# Antibody Fv replacements against a ComEA family protein

The target was a bacterial DNA-binding protein of the ComEA family, possibly a single domain of it.

Target sequence: MKRLRTFLFLALAGIHSAFGAVNLNTATVAELDSVKGIGPSKAQAIVDYRTKNGPFKSLDDLKNIKGFGDKSIARMKDELTVGPAKK

Starting Fv: VH: QVQLVQSGAEVKKPGASVKVSCKASGYTFSDQFMHWVRQAPGQGLEWMGRITYVDADTKYAPRLQDRVTMTRDTSTSTVYMELSSLRSEDTAVYYCARLNYEDGDYWGQGTTVTVSS VL: DVVMTQSPLSLPVTLGQPASISCKSSQSLDDGDGVNYLNWFQQRPGQSPRRLIYEATSRASGVPDRFSGSGSGTDFTLKISRVEAEDVGVYYCMQDLESLLTFGQGTRLEIK

A model of the two together, with the target as the first chain:
Amino acid sequence: MKRLRTFLFLALAGIHSAFGAVNLNTATVAELDSVKGIGPSKAQAIVDYRTKNGPFKSLDDLKNIKGFGDKSIARMKDELTVGPAKK
Amino acid sequence: QVQLVQSGAEVKKPGASVKVSCKASGYTFSDQFMHWVRQAPGQGLEWMGRITYVDADTKYAPRLQDRVTMTRDTSTSTVYMELSSLRSEDTAVYYCARLNYEDGDYWGQGTTVTVSS
Amino acid sequence: DVVMTQSPLSLPVTLGQPASISCKSSQSLDDGDGVNYLNWFQQRPGQSPRRLIYEATSRASGVPDRFSGSGSGTDFTLKISRVEAEDVGVYYCMQDLESLLTFGQGTRLEIK
Repeated sequence: MKRLRTFLFLALAGIHSAFGAVNLNTATVAELDSVKGIGPSKAQAIVDYRTKNGPFKSLDDLKNIKGFGDKSIARMKDELTVGPAKK
Repeated sequence: QVQLVQSGAEVKKPGASVKVSCKASGYTFSDQFMHWVRQAPGQGLEWMGRITYVDADTKYAPRLQDRVTMTRDTSTSTVYMELSSLRSEDTAVYYCARLNYEDGDYWGQGTTVTVSS
Repeated sequence: DVVMTQSPLSLPVTLGQPASISCKSSQSLDDGDGVNYLNWFQQRPGQSPRRLIYEATSRASGVPDRFSGSGSGTDFTLKISRVEAEDVGVYYCMQDLESLLTFGQGTRLEIK
């Protein structure tokens, strides 16, 4: 049961990347860390940024965080979205 | 002034399990990683895995994945690391750590676990 | 897994002399935007580890300026310009580009 739930969660996270983007304004640090190209340091930096500065208005706002530039944003643009801060 | 305070030293026999706690104080609960790192006597640091406070999401080092379980209790600001099927090579100091160089790193004081027959 | 390889593993140094520690990663720690996700930690005898350097070159708060980091891609160096008695300990590199964090084997710095 634990292994089945873990597999389903990982598969859903992978499928979610293919069918829906991770919302920069609501994603947890764990959800961000699951995105290819976003490791623990980048994931934490995203959460810290929006906590201190308010929600992202566009993907380009990632450039305010060291380690995010044109190349990394272009690689990840289909896996990330800027949606409402609350659901 | 964040502090991470770990549970006390443990002596275990091979085949047993150990559960080490790590309580955060001076720290409001936030969306952060808590890492577990161990160090066998005279050896280097080994990352064991991490858990998040918000989701209780876990990732484990592949070498330990079958034997390690991490949990957390948000009401007490405490994370736990449980290692099962203990062997003599699991004798180590076990650290919890919050690693965020912009806000500051915090390490627990370490918990010595001794596995001996 | 990203393998981190340190050299030397043992480093005896005379007080006041420089020290240099190498760390090589099995894959690039720069994801294309010029930041290298390489950290250096110091562990003094009997103490928990302490971060010295993050992002390959940036000193953590409170770390003396005699510590410096350099390198990029797969090759990184920690330098101590003038070793002091309090610098005795083991030094580890660690990568946090990938979710599975990995440490180097450690370099034991000793005063001879």

The site covered helices and loops in three target stretches: A27 to D33, G39 to K52, and the largely basic K66 to R75. Binder residues are labelled heavy or light and numbered sequentially along each chain. All structures and outcomes came from computational prediction, and none was measured.

## 1. Heavy N100→P

The predicted binding call for heavy N100→P was essentially no change. The asparagine in CDR-H3 had hydrogen-bonded to target D48, whereas proline only grazed target Q44. That loss may have been offset by new contacts around target S41 and less repulsion of heavy E102 and D103 by target D48. The starting Fv remained the parent, the design on which the next mutant was built.

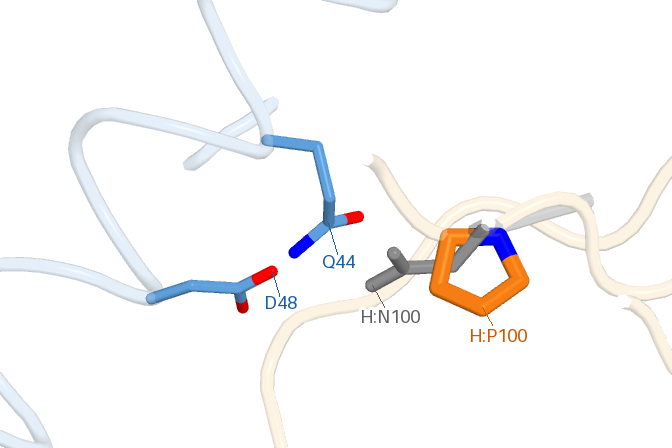
Heavy N100→P beside target Q44 and D48, with the old side chain gray, the new one orange and target residues blue. Dashes in these pictures mark polar contacts in a single prediction; a bond that most other predictions lack is treated as absent in the text.

## 2. Light L97→D

Light L97→D made predicted binding stronger. In CDR-L3, both side chains only skimmed target G39 and P40. Light D96 gained a hydrogen bond to target S41, while light D31 lost its salt bridge to target R75. The same bond had appeared without benefit in mutant 1, so the contacts did not clearly explain the gain. This mutant became the parent.

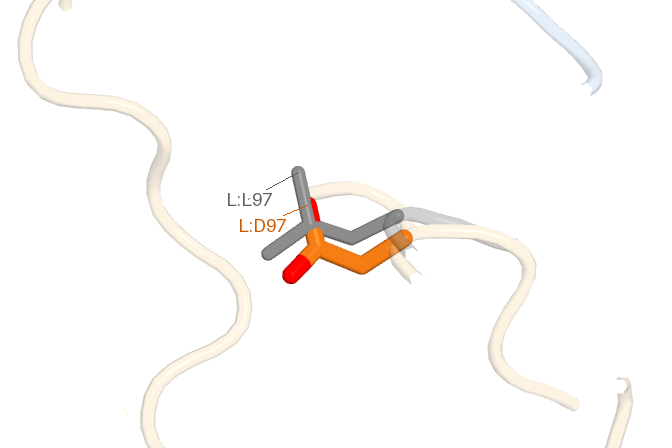
Light L97→D, with no target residue near enough to draw.

## 3. Heavy Y101→D and light D96→S

With heavy Y101→D and light D96→S, modelled affinity came out ahead of the parent's. The CDR-H3 tyrosine had hardly reached target S41, but aspartate hydrogen-bonded to it. Light S96 kept a hydrogen bond to that same serine and added one between the backbones. Light L101 also settled against target P40, and heavy E102 no longer crowded target D48. Smaller polar residues probably fitted this spot better, although neither replacement was tested alone. Both were carried forward.

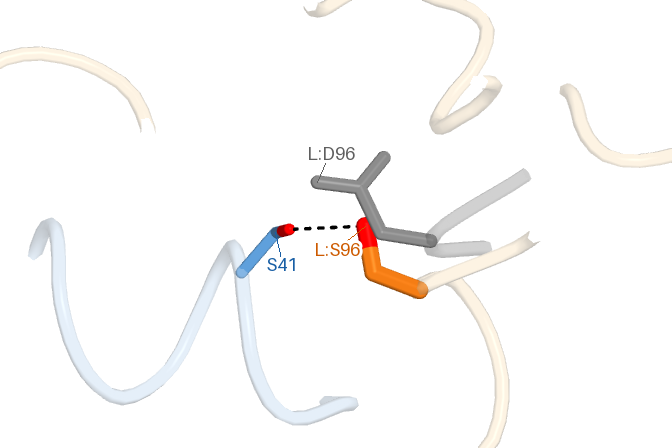
Light D96→S beside target S41.

## 4. Heavy D55→I and light D31→E

The binder was modified through heavy D55→I and light D31→E, and its predicted affinity fell steeply. In CDR-H2, isoleucine removed a repulsion with target E31 and still touched target T28, but could not hydrogen-bond to it. In CDR-L1, the longer glutamate paired with target R75 but lost the salt bridge to target K42. Either lost interaction could have mattered, and the parent was kept.

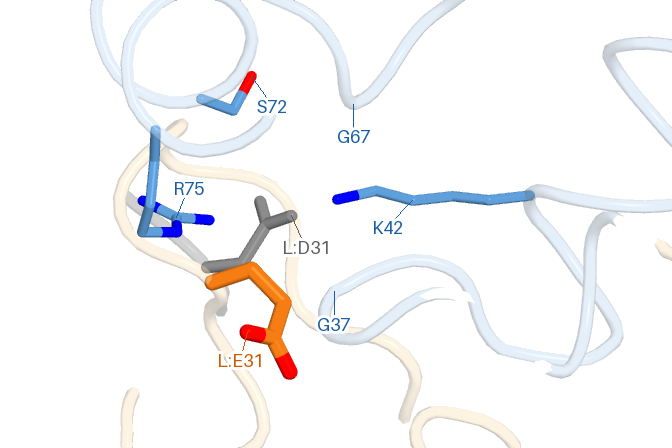
Light D31→E among target G37, K42, G67, S72 and R75.

## 5. Heavy F29→I

Heavy F29→I, placed in the parent, left computed binding about where it was. Neither hydrophobic side chain at this CDR-H1 position made lasting contact with the target. Elsewhere, light S58 gained a hydrogen bond to target K66, and heavy T52 lost contact with target V29. The replacement was not retained.

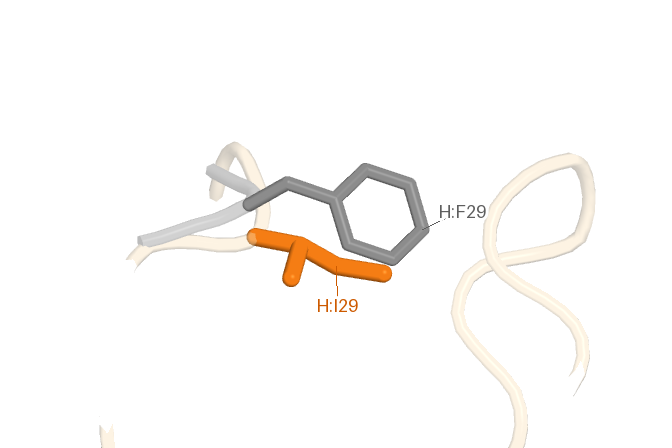
Heavy F29→I, with no target residue within drawing range.

## 6. Light S96→G

Upon light S96→G, the complex was predicted to form far less readily. Serine's hydrogen bonds to target S41 disappeared, and light L101 came off target P40. Glycine lacks a hydroxyl and frees the backbone, so it may have loosened this part of CDR-L3. The parent kept its serine.

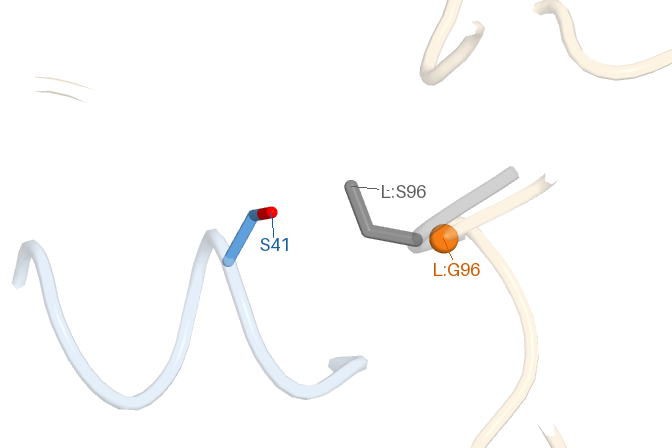
Light S96→G next to target S41.

## 7. Light G32→A and light L101→K

The computed call for light G32→A with light L101→K was a large loss. The CDR-L1 glycine had brushed target K71, and the CDR-L3 leucine had rested on target P40. The mutant could not be placed reliably, leaving its contacts unknown. A charge against proline's nonpolar ring, or a methyl group in a tight loop, might have been responsible. Both replacements were dropped.

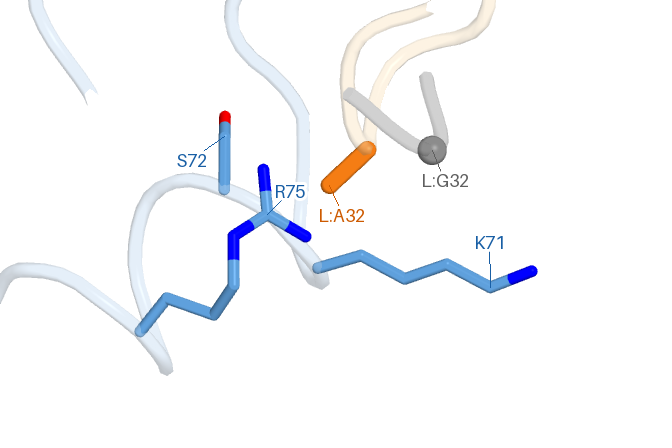
Light G32→A overlaid on the parent's pose, near target K71, S72 and R75.

## 8. Heavy D31→A

Heavy D31→A made predicted binding much weaker. This CDR-H1 aspartate had lain against target T28 and V29, with its side chain hydrogen-bonded to the V29 backbone and its own backbone to target Q44. The mutant had no dependable binding geometry. Alanine cannot make that side-chain bond, which suggested that the carboxylate was an anchor. The parent stood.

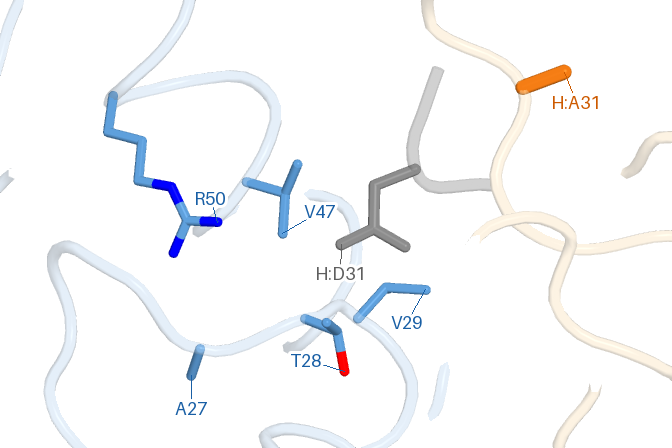
Heavy D31→A superimposed on the parent's pose, with target A27, T28, V29, V47 and R50.

## 9. Heavy Q32→D

The modelled affinity of heavy Q32→D came out behind the parent's. The CDR-H1 glutamine had lightly touched target V29, Q44 and D48, and aspartate reached only the first two. Light S58 gained a hydrogen bond to target K66. Extra negative charge near target D48 was a plausible cost, though no direct repulsion was seen. The replacement was set aside.

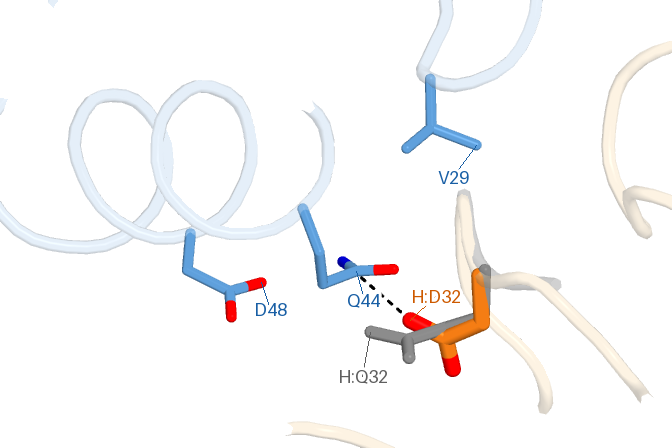
Heavy Q32→D near target V29, Q44 and D48.

## 10. Heavy D31→N and light L101→T

With heavy D31→N and light L101→T introduced, expected affinity fell sharply. The Fv sat differently: heavy N31 met target D61 and N64 instead of T28, V29 and Q44, and light T101 lacked leucine's contact with target P40. Even a similarly shaped amide may have been a poor substitute for the carboxylate, but its effect could not be separated from threonine's. Neither was kept.

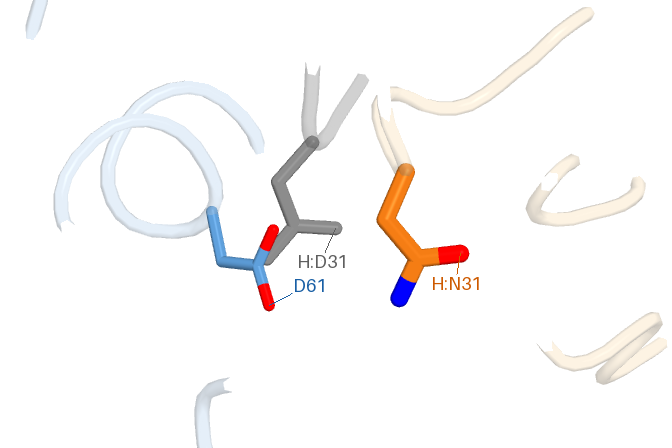
Heavy D31→N near target D61, with the parent laid onto the new pose.

## 11. Heavy D55→S and heavy K59→D

Heavy D55→S and heavy K59→D, placed in the parent, shifted predicted binding very unfavorably. In CDR-H2, the original aspartate had hydrogen-bonded to target T28, and the lysine had just reached target D33. No trustworthy arrangement emerged for the mutant. Losing that bond or placing an acid near target D33 could have contributed. The parent was unchanged.

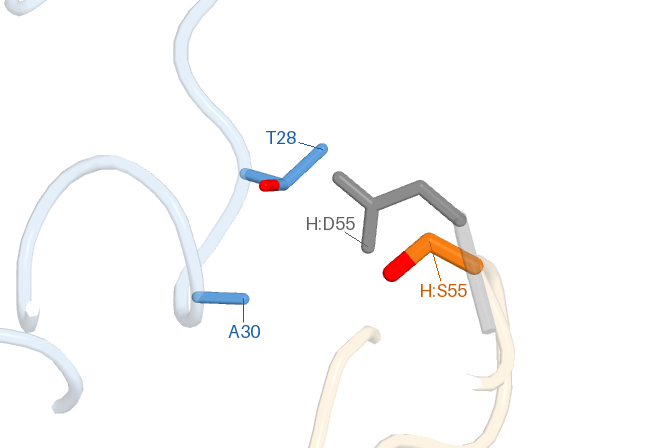
Heavy D55→S with target T28 and A30.

## 12. Light D31→G

Upon light D31→G, the modelled complex formed about as readily. Glycine gave up salt bridges to target K42 and R75 but made a backbone hydrogen bond to K42, while light D33 lost its bond to the target K71 backbone. The salt bridges therefore seemed dispensable, which cast some suspicion on heavy D55→I in mutant 4, although glutamate could have carried its own penalty. Glycine was not adopted.

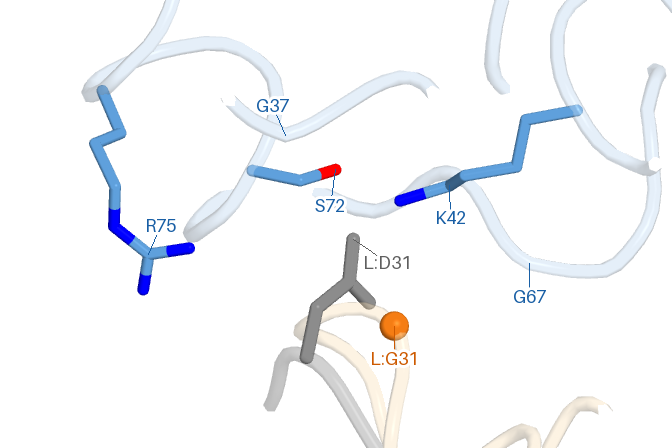
Light D31→G among target G37, K42, G67, S72 and R75.

## 13. Heavy N100→D and light D33→E

The predicted call for heavy N100→D with light D33→E was a substantial loss. Heavy D100 traded a hydrogen bond to target D48 for a like-charge approach. In CDR-L1, light E33 still bonded to target G69 and S72 but no longer to K71, and elsewhere light L101 left target P40. Since proline had been tolerated at heavy 100 in an earlier parent, repulsion seemed a likelier cost there than the missing bond. The two effects were not separated, and the parent stayed.

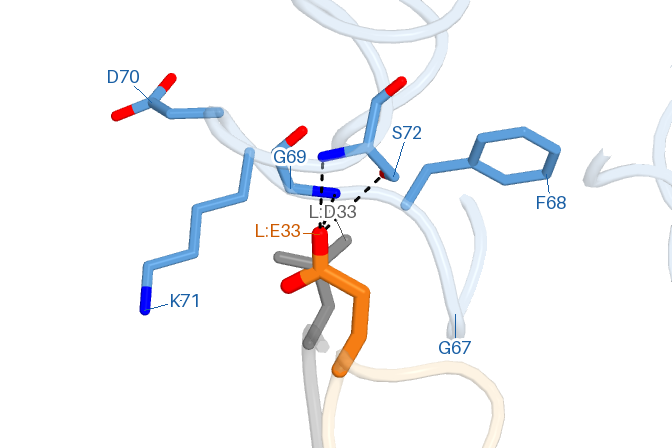
Light D33→E along target G67 to S72.

## 14. Heavy Q32→D and light S96→D

Heavy Q32→D with light S96→D made computed binding far weaker. Heavy D32 again lost touch with target D48. Light D96 made neither of serine's hydrogen bonds to target S41, heavy D101 lost its bond there too, and light L101 withdrew from target P40. The loss exceeded that of heavy Q32→D alone, suggesting that aspartate at light 96 did further harm, perhaps by bringing two acids around one serine. Both were discarded.

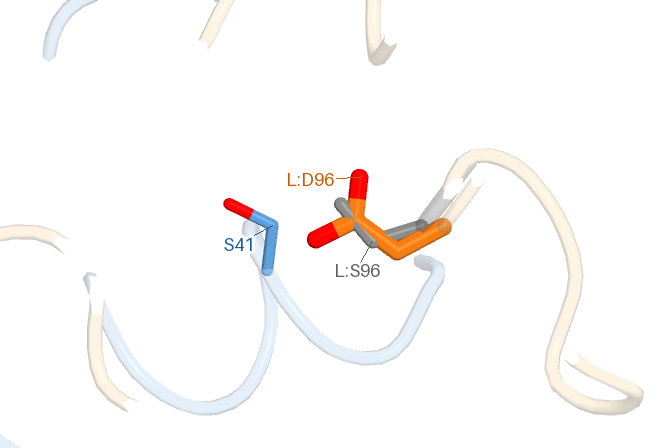
Light S96→D beside target S41.

## 15. Heavy S30→A and heavy Y53→W

With heavy S30→A and heavy Y53→W, predicted affinity came out ahead of the parent's. Neither position, in CDR-H1 and CDR-H2 respectively, held a stable target contact before or after, so contacts did not explain the gain. An indirect effect on the loops carrying heavy D31 and D55 was possible. The double mutant became the parent.

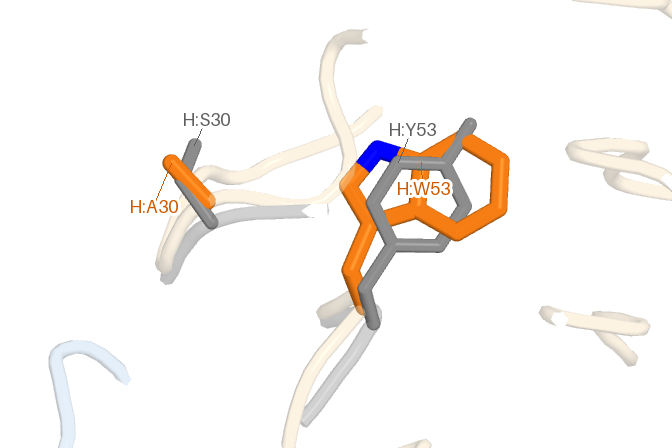
Heavy S30→A and heavy Y53→W, with no target residue close enough to show.

## 16. Heavy F29→I

The new parent was modified through heavy F29→I, and its computed affinity held roughly steady. As in mutant 5, neither side chain engaged the target consistently. Phenylalanine was retained.

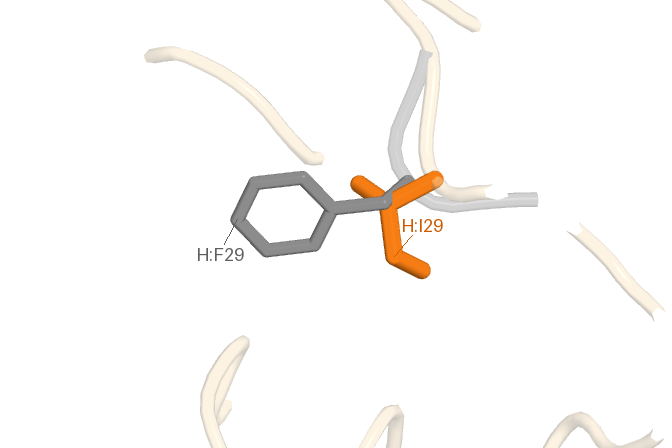
Heavy F29→I, with no target residue near enough to appear.

## 17. Heavy D31→I and heavy D57→W

Heavy D31→I and heavy D57→W shifted predicted binding far below the parent's. Heavy D31 had bonded to the target V29 backbone, and heavy D57 in CDR-H2 had rested on target A30. The mutant's placement was too uncertain to assign contacts. The result fitted the earlier losses on replacing heavy D31, though the bulky tryptophan could also have interfered. Neither was carried forward.

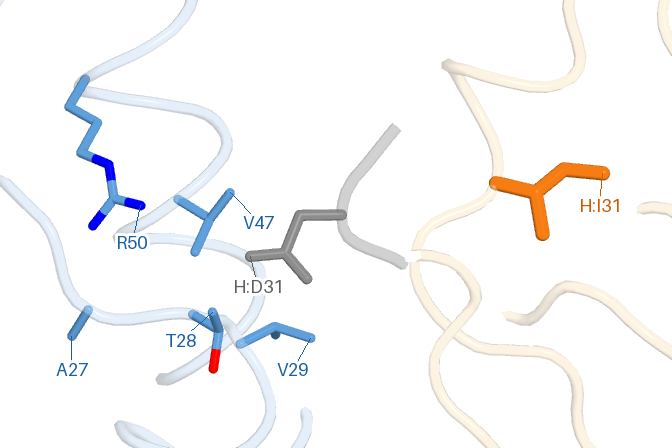
Heavy D31→I overlaid on the parent's pose, with target A27, T28, V29, V47 and R50.

## The final design and what the target favored

The best design was mutant 15, predicted to bind far better than the starting Fv and with a confidently modelled interface. It carried heavy S30→A, Y53→W and Y101→D, and light D96→S and L97→D.

Final Fv: VH: QVQLVQSGAEVKKPGASVKVSCKASGYTFADQFMHWVRQAPGQGLEWMGRITWVDADTKYAPRLQDRVTMTRDTSTSTVYMELSSLRSEDTAVYYCARLNDEDGDYWGQGTTVTVSS VL: DVVMTQSPLSLPVTLGQPASISCKSSQSLDDGDGVNYLNWFQQRPGQSPRRLIYEATSRASGVPDRFSGSGSGTDFTLKISRVEAEDVGVYYCMQSDESLLTFGQGTRLEIK

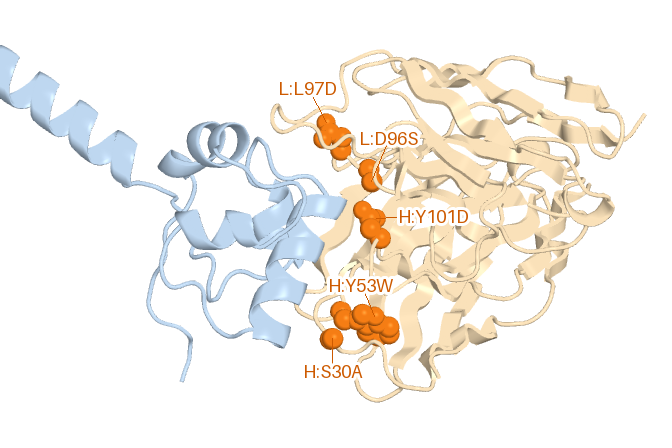
The final complex, with the target pale blue, the binder pale orange and side chains that differ from the start as orange spheres.

The predictions most clearly favored aspartate at heavy 31, bonded to the target V29 backbone, and serine at light 96, bonded to target S41. Paired replacements gave less direct support to aspartate at heavy 101 beside target S41, hydrophobic leucine at light 101 on target P40, aspartate at heavy 55 on target T28, a neutral residue at heavy 100 facing target D48, and a short acid at light 33 along target G69 to S72.

Salt bridges from heavy R50, heavy D103 and light E55 to target D33, K52 and K66, respectively, were present in both the starting and final designs but were never tested. Light D97 and the heavy A30 and W53 pair were favored without a clear contact explanation, while light 31 tolerated glycine and heavy 29 isoleucine.

Overall, the predictions favored short polar side chains that hydrogen-bonded to the target's backbone and hydroxyls. They disfavored removing the heavy 31 carboxylate, putting glycine or aspartate at light 96 and, more tentatively, making light 101 polar or adding acids near target D33 and D48.